Student: The target is an SCP2 domain-containing protein from Mycobacterium, possibly just one domain of it: MTFFKSTEQLYDVFTGFMKDMAADPELGPKFVKSRTAFRINYTDPEASILVDCKHDPIQIVEGPSNTQPDVELTMKADNGHLFWMGQLKITTAITRRKVKVNGQITKMMNLLPALDPAFARYRTYLAENGYDDLLVTEG

The starting minibinder is: DEFEEGETERERDERLLREANHFLGYARQFRPYVRDDPEEFADHMREYRKREAEKAAVEARLRAQ

The predicted pose of the binder on its target:
Amino acid sequence: MTFFKSTEQLYDVFTGFMKDMAADPELGPKFVKSRTAFRINYTDPEASILVDCKHDPIQIVEGPSNTQPDVELTMKADNGHLFWMGQLKITTAITRRKVKVNGQITKMMNLLPALDPAFARYRTYLAENGYDDLLVTEG
Amino acid sequence: DEFEEGETERERDERLLREANHFLGYARQFRPYVRDDPEEFADHMREYRKREAEKAAVEARLRAQ
């Protein structure tokens, strides 16, 4: 299964959603309080997004960056999508080697409880921004 | 375990060893987060032991070269 047609579509969806979360008055402050720089590397298609919560406002950068992340995650883009759809438990994904993690794992794990409202928000984001095809994950 | 372009057998095994050590290292850091769920902990230990066995096989091949 391949959800994204291109790196450009992946960025439109994931960076757009990450900016939406960063602007949220409940989620944004929790991310800033984490004082953590995350890099997420995607494959199939290839992409890389830096979410640098050491800045207020949060810096989100697509592609190569000189910023050294505290936590670096690597996964197929399809698994990134399934995570935000609430269909992939991160602990299982790490155990099964679907997600590779480098760096300060505790910083990532401590933030995860704050993401509970983000899963429904992602589905709403997709529906409101013309990404209805991405709401179908069976197949 | 497939070869990458231009890789010798020894180079492949050295790469596989680095990859195994990397996984086993972060898996140990991750273990506390699954320890209290018996099903997740069992799954974690099964995958960890599987990777340990894969590492041991690579080490044996390297010693035999």
């Amino acid at each position: 299964m391949t959800f994204f047609k291109s790196t450009e579509q992946l960025y439109d969806v994931f960076t757009g959603f990450m900016k939406d979360m960063a602007a949220d008055p409940e989620l944004g402050p929790k991310f800033v309080k984490s004082r953590t720089a995350f890099r997420i590397n995607y494959t199939d298609p290839e992409a890389s997004i830096l979410v640098d919560c050491k800045h207020d406002p949060i810096q989100i950068v697509e592609g190569p960056s000189n910023t050294q992340p505290d936590v670096e995650l690597t996964m197929k883009a399809d698994n990134g999508h399934l995570f935000w759809m609430g269909q992939l438990k991160i602990t299982t994904a790490i155990t099964r080697r679907k997600v590779k993690v480098n760096g300060q794992i505790t910083k990532m794990m401590n933030l995860l409880p704050a993401l509970d409202p983000a899963f429904a928000r992602y589905r709403t984001y997709l529906a409101e921004n013309g990404y209805d095809d991405l709401l179908v994950t069976e197949g | 375990d497939e070869f990458e372009e231009g890789e010798t057998e020894r180079e492949r095994d050295e790469r596989l060893l680095r990859e195994a050590n990397h996984f086993l290292g972060y898996a140990r850091q991750f273990r506390p987060y699954v320890r209290d769920d018996p099903e997740e902990f069992a799954d974690h230990m099964r995958e960890y032991r599987k990777r340990e066995a894969e590492k041991a096989a690579v080490e044996a091949r390297l010693r035999a070269q």

Where do they meet?

Tutor: The binder's two helices lie against target residues 89 to 110, so any residue in that range is the target's, and lower numbers are the binder's. The site includes positively charged Lys89, Arg96 and Arg97, hydrophobic Ile94, Ile105 and Met109, and several threonines. All structures and binding effects here come from computation, not measurement.

Student: The starting design is our running best. Its Glu40, on the second helix, forms a salt bridge with target Lys89 and a hydrogen bond with Thr91. What does aspartate in place of Glu40 do?

Tutor: The predicted effect is negative, and no reliable bound arrangement emerges. Aspartate keeps the charge but is a carbon shorter, so it may not reach those partners.

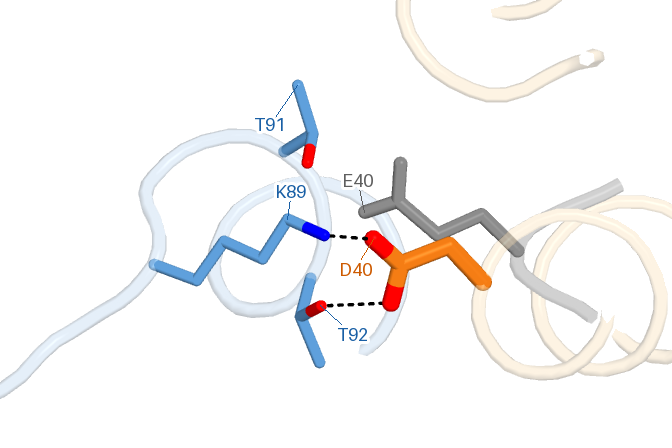
Aspartate (orange) in place of binder Glu40 (gray), with target Lys89, Thr91 and Thr92 in blue. Throughout, dashed lines are the polar contacts of just the one model drawn; only those that persist from model to model count as bonds in the text.

Student: On the same helix, Glu47 rests against Thr95 and Arg96. What about leucine in its place?

Tutor: That is computed to be unfavorable. The binder's placement becomes uncertain, perhaps because a hydrophobic side chain suits these polar neighbors poorly.

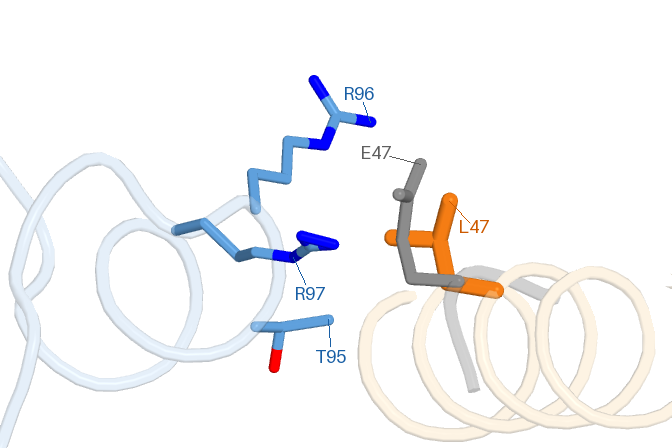
Leucine in place of Glu47, with target Thr95, Arg96 and Arg97.

Student: And phenylalanine in place of Tyr33, which touches Met109 from the first helix?

Tutor: Predicted binding is about the same, so tyrosine stays. The new ring meets Thr106 as well as Met109, and the hydroxyl seems dispensable.

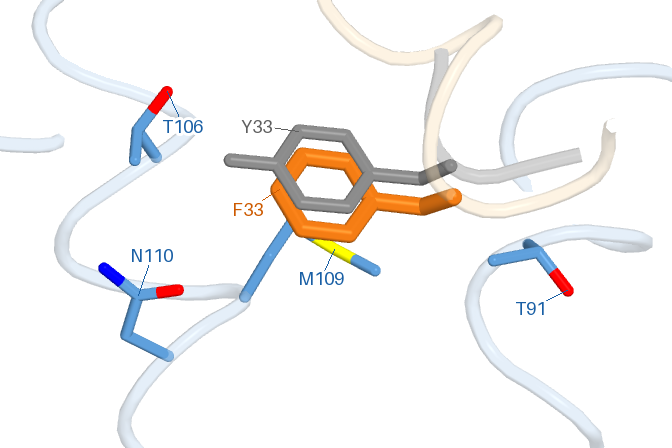
Phenylalanine in place of Tyr33, with target Thr106, Met109 and Asn110.

Student: Tyr26, also on the first helix, lies against Val101 and Ile105. How does tryptophan fare in its place?

Tutor: Its predicted effect is negative. The candidate has no dependable placement, possibly because the larger ring does not fit.

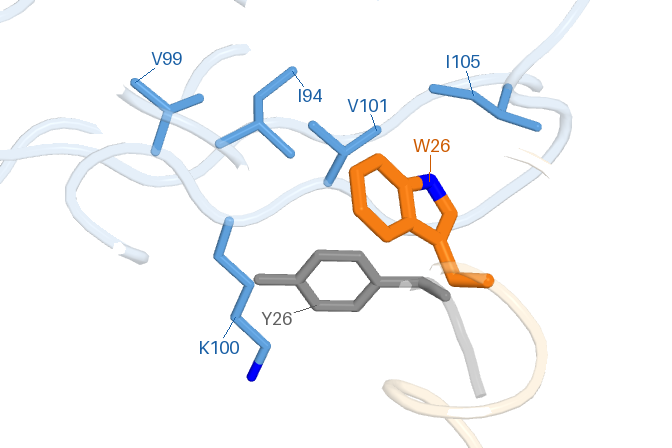
Tryptophan in place of Tyr26, with target Ile94, Val101 and Ile105.

Student: What about glutamine in place of Glu40, the partner of Lys89 and Thr91?

Tutor: It is computed to be strongly unfavorable, with no convincing bound structure. Glutamine keeps the length but cannot form a salt bridge. Together with aspartate, it suggests that both charge and reach matter, charge more so.

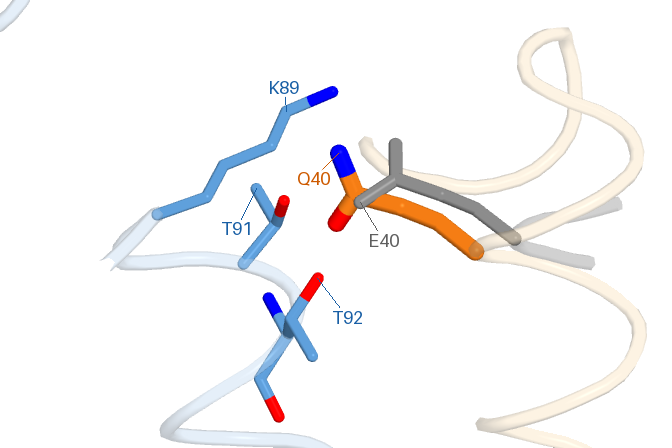
Glutamine in place of Glu40, overlaid on the earlier pose, with target Lys89, Thr91 and Thr92.

Student: Asp43, on the second helix, forms a salt bridge with Arg96. Suppose glutamate takes its place?

Tutor: The computed effect is neutral. Glutamate keeps the bridge and lies against Thr95 and Arg96, while binder Glu47 loses its packing with Arg96, so the changes may cancel.

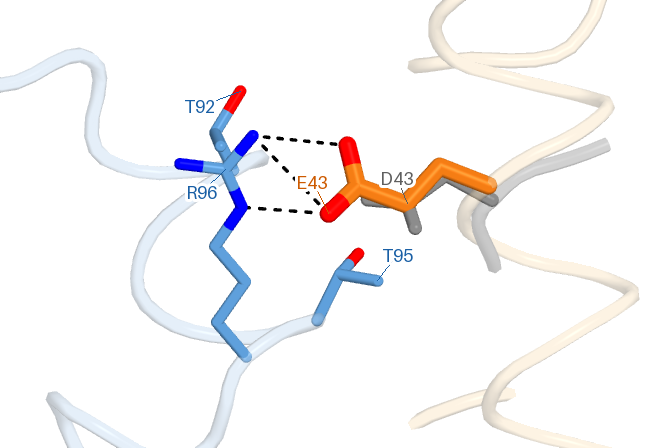
Glutamate in place of Asp43, with target Thr92, Thr95 and Arg96.

Student: What of leucine in place of Phe30, which meets Thr91 and Ile94 from the first helix?

Tutor: This is computed to be favorable, and the candidate becomes the running best. Leucine keeps those contacts and adds Ile105, although Glu40 loses its packing against Lys89. A smaller, branched side chain probably fits this hydrophobic patch better than a flat ring.

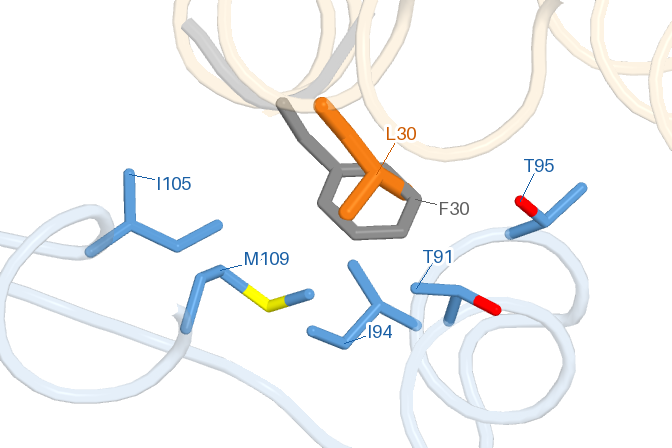
Leucine in place of Phe30, with target Thr91, Ile94 and Ile105.

Student: With Leu30 present, Asp43 both touches Arg96 and pairs with its charge. What does glutamate in its place do now?

Tutor: Predicted binding hardly moves. Those contacts persist, and binder Arg46 is no longer near Arg96, but binder Lys50 approaches the similarly charged Arg97. Either length of acid appears to serve.

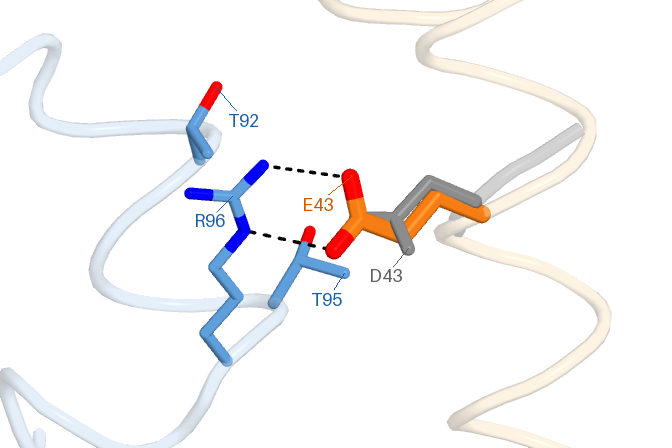
Glutamate in place of Asp43, with target Thr92, Thr95 and Arg96.

Student: And glutamine in place of Asp43, facing that same arginine?

Tutor: Here the predicted effect is negative. Glutamine still touches Arg96, but a hydrogen bond replaces the salt bridge. The lost charge apparently outweighs gains elsewhere, including a hydrogen bond from Tyr33 to Asn110.

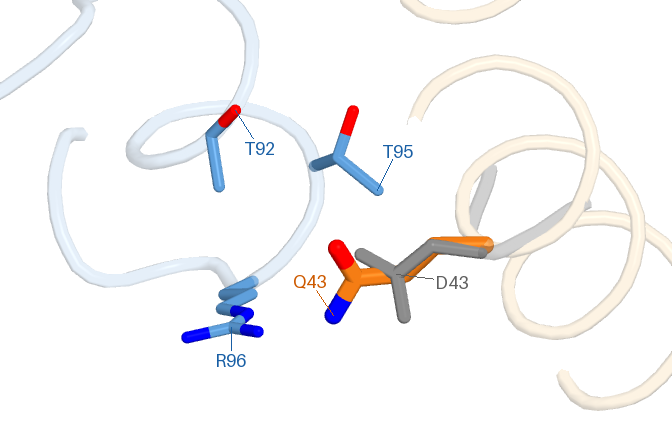
Glutamine in place of Asp43, with target Thr92, Thr95 and Arg96.

Student: What about arginine in place of Asp43, again opposite Arg96?

Tutor: The predicted effect is large and negative, and the binder cannot be placed with confidence. Repulsion from Arg96 is the likely cause, fitting the trend from acidic through neutral to basic.

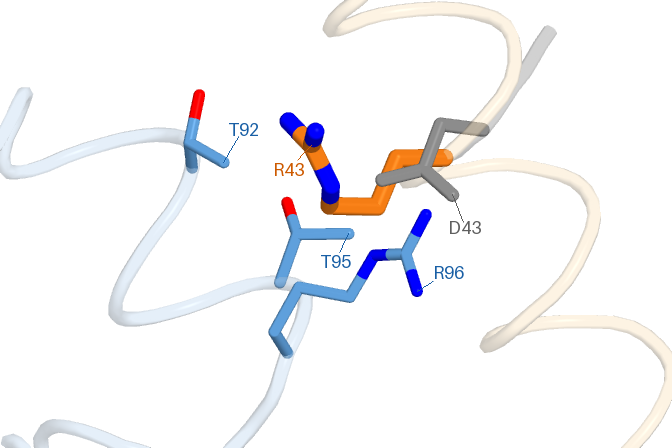
Arginine in place of Asp43, overlaid on the earlier pose, with target Thr92, Thr95 and Arg96.

Student: Farther along the second helix, Glu54 has a salt bridge to Arg97. What happens with proline in its place?

Tutor: That substitution is computed to be unfavorable. Proline makes no lasting contact with the target. It removes the bridge and, lacking a backbone amide hydrogen, may also disturb the helix.

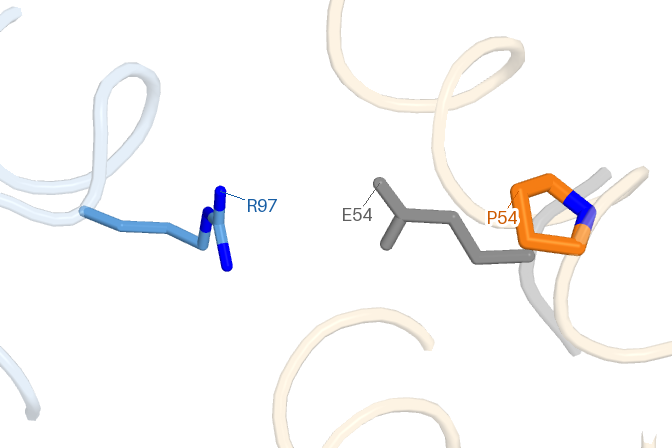
Proline in place of Glu54, with target Arg97.

Student: On the first helix, His22 touches Lys100 and hydrogen-bonds to Asn102. How about asparagine in its place?

Tutor: The predicted effect is positive, so Asn22 joins Leu30 in the running best. Asparagine only grazes Val101 and Asn102, which does not explain the gain. Elsewhere Lys50 nears Arg97, and Leu30 reaches Met109, perhaps reflecting a better seating of the helix.

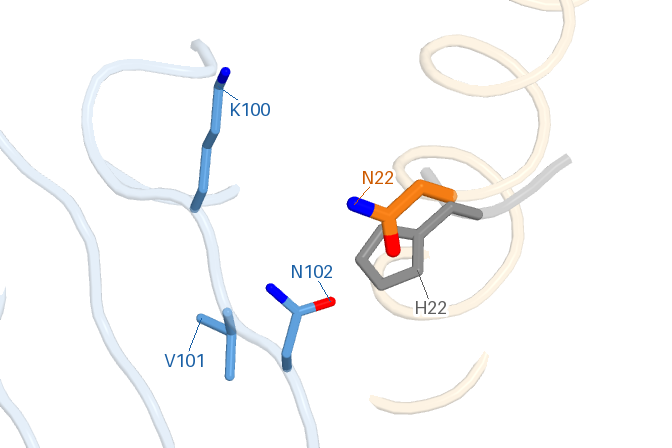
Asparagine in place of His22, with target Lys100, Val101 and Asn102.

Student: Arg51, on the second helix, lies against Arg97, positive beside positive. What does aspartate in its place do?

Tutor: It is computed to be unfavorable. A salt bridge to Arg97 forms, but the packing there disappears, as does that of Glu47 on Arg96, and Tyr26 shifts its contacts. The lost packing may be worth more than the new charge pair.

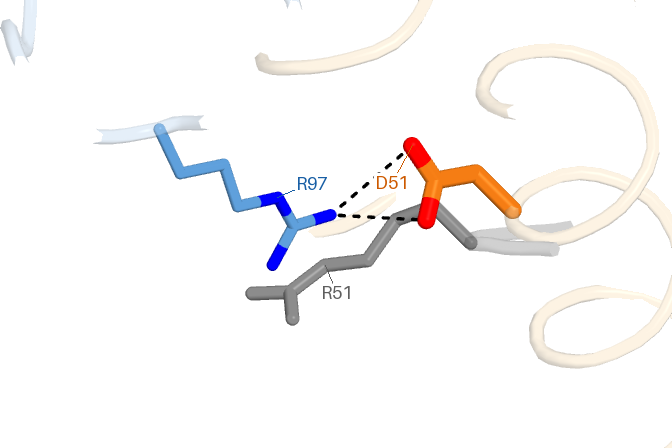
Aspartate in place of Arg51, with target Arg97.

Student: And threonine in place of Asn22, which brushes Val101 and Asn102?

Tutor: There is little predicted change, so asparagine stays. Threonine only skims Asn102, suggesting that compact polar residues serve similarly here.

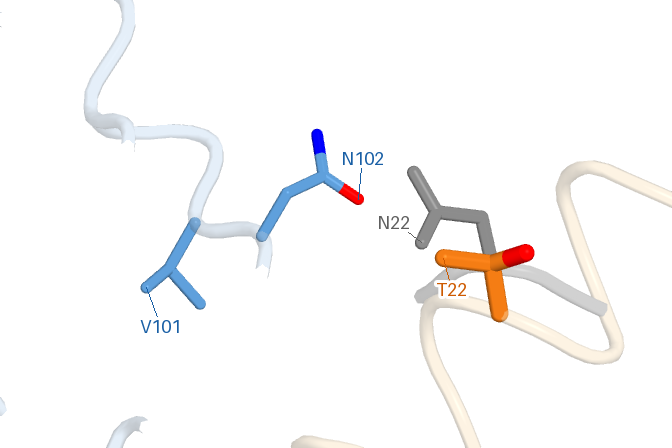
Threonine in place of Asn22, with target Val101 and Asn102.

Student: Glu47 now touches Thr95 and Arg96, with salt bridges to Arg96 and Arg97. What about glutamine in its place?

Tutor: The substitution is computed to be neutral and is not kept. The bridges go while the packing remains. Given the earlier leucine result, polarity and shape may matter more here than charge.

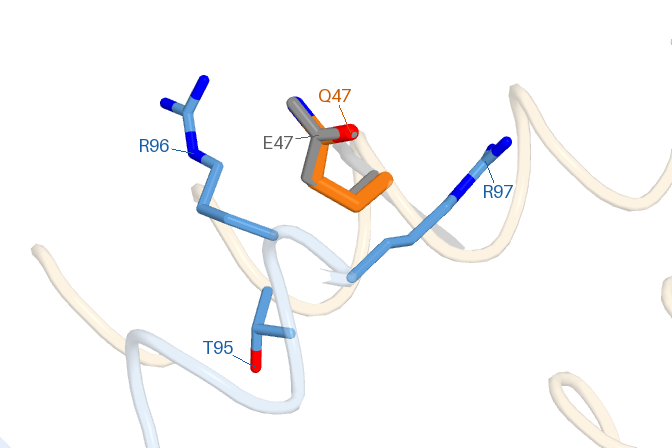
Glutamine in place of Glu47, with target Thr95, Arg96 and Arg97.

Student: Leu30 sits against Thr91, Ile94, Ile105 and Met109. Suppose aspartate takes its place?

Tutor: That is computed to be highly unfavorable, leaving no trustworthy bound structure. Burying a charge among mostly hydrophobic residues is probably costly, since it must shed water.

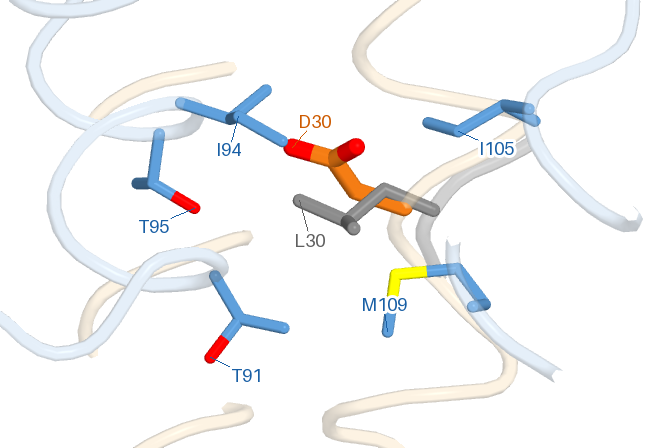
Aspartate in place of Leu30, overlaid on the earlier pose, with target Ile94, Ile105 and Met109.

Student: What about tryptophan in place of Phe23, which rests on Thr95 and Arg97 from the first helix?

Tutor: The predicted effect is positive, making this candidate the running best. Tryptophan keeps that packing and hydrogen-bonds to the backbone of Ile94, presumably through the ring NH that phenylalanine lacks. That bond may explain the gain. Tyr26 also trades Ile94 for Asn102 and the Gly103 backbone, but it did so with Asp51 and Thr22 too, and neither candidate improved.

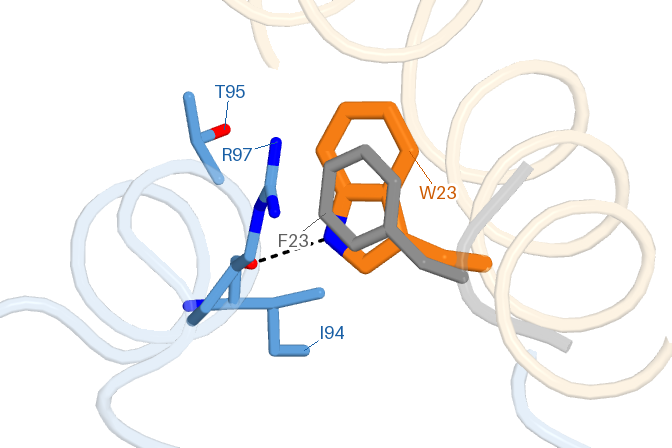
Tryptophan in place of Phe23, with target Ile94, Thr95 and Arg97.

Student: With Trp23 present, Asp43 still bridges to Arg96. How does glutamate fare in its place?

Tutor: Predicted binding is essentially unchanged, so aspartate stays. Glutamate keeps the bridge and adds packing against Arg96, and binder Asp37 pairs with Lys89, but these extra contacts seem to add little.

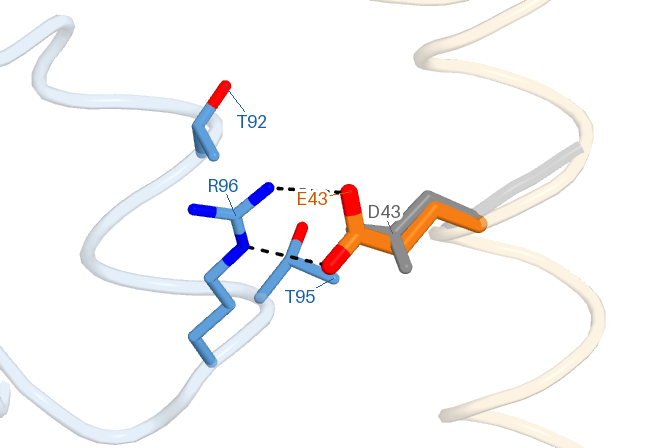
Glutamate in place of Asp43, with target Thr92, Thr95 and Arg96.

Student: Which design is best overall?

Tutor: The one carrying Asn22, Trp23 and Leu30. It is computed to be far more favorable than the start, with a confidently predicted interface: DEFEEGETERERDERLLREANNWLGYARQLRPYVRDDPEEFADHMREYRKREAEKAAVEARLRAQ

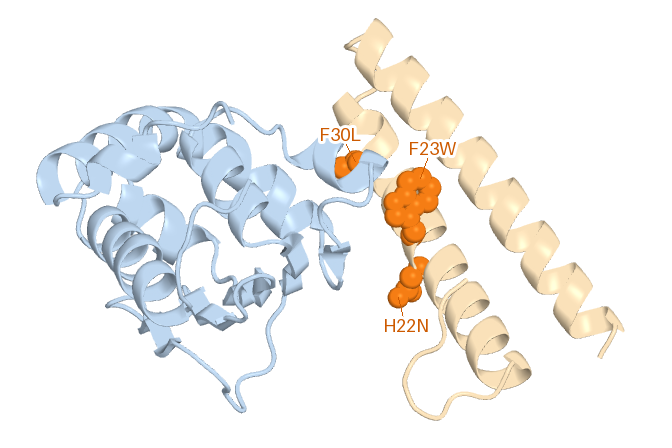
The final complex, with the target pale blue, the binder pale orange and the substituted side chains as orange spheres.

Student: So what does this target want from a binder?

Tutor: On the first helix, the predictions favor leucine at 30 for the hydrophobic patch, tryptophan at 23 for packing and a backbone hydrogen bond, and a compact polar residue at 22. They prefer tyrosine to tryptophan at 26 and accept tyrosine or phenylalanine at 33.

On the second helix, they favor acids facing the target's positive charges: glutamate specifically at 40 for Lys89, and either acid at 43 for Arg96. Glu54 pairs with Arg97, though only proline was compared with it, and position 47 accepts glutamate or glutamine.

They disfavor aspartate at 30, losing the negative charge at 40 or 43, leucine at 47 and proline at 54. They also prefer arginine to aspartate at 51, so a new salt bridge may not repay the packing it displaces.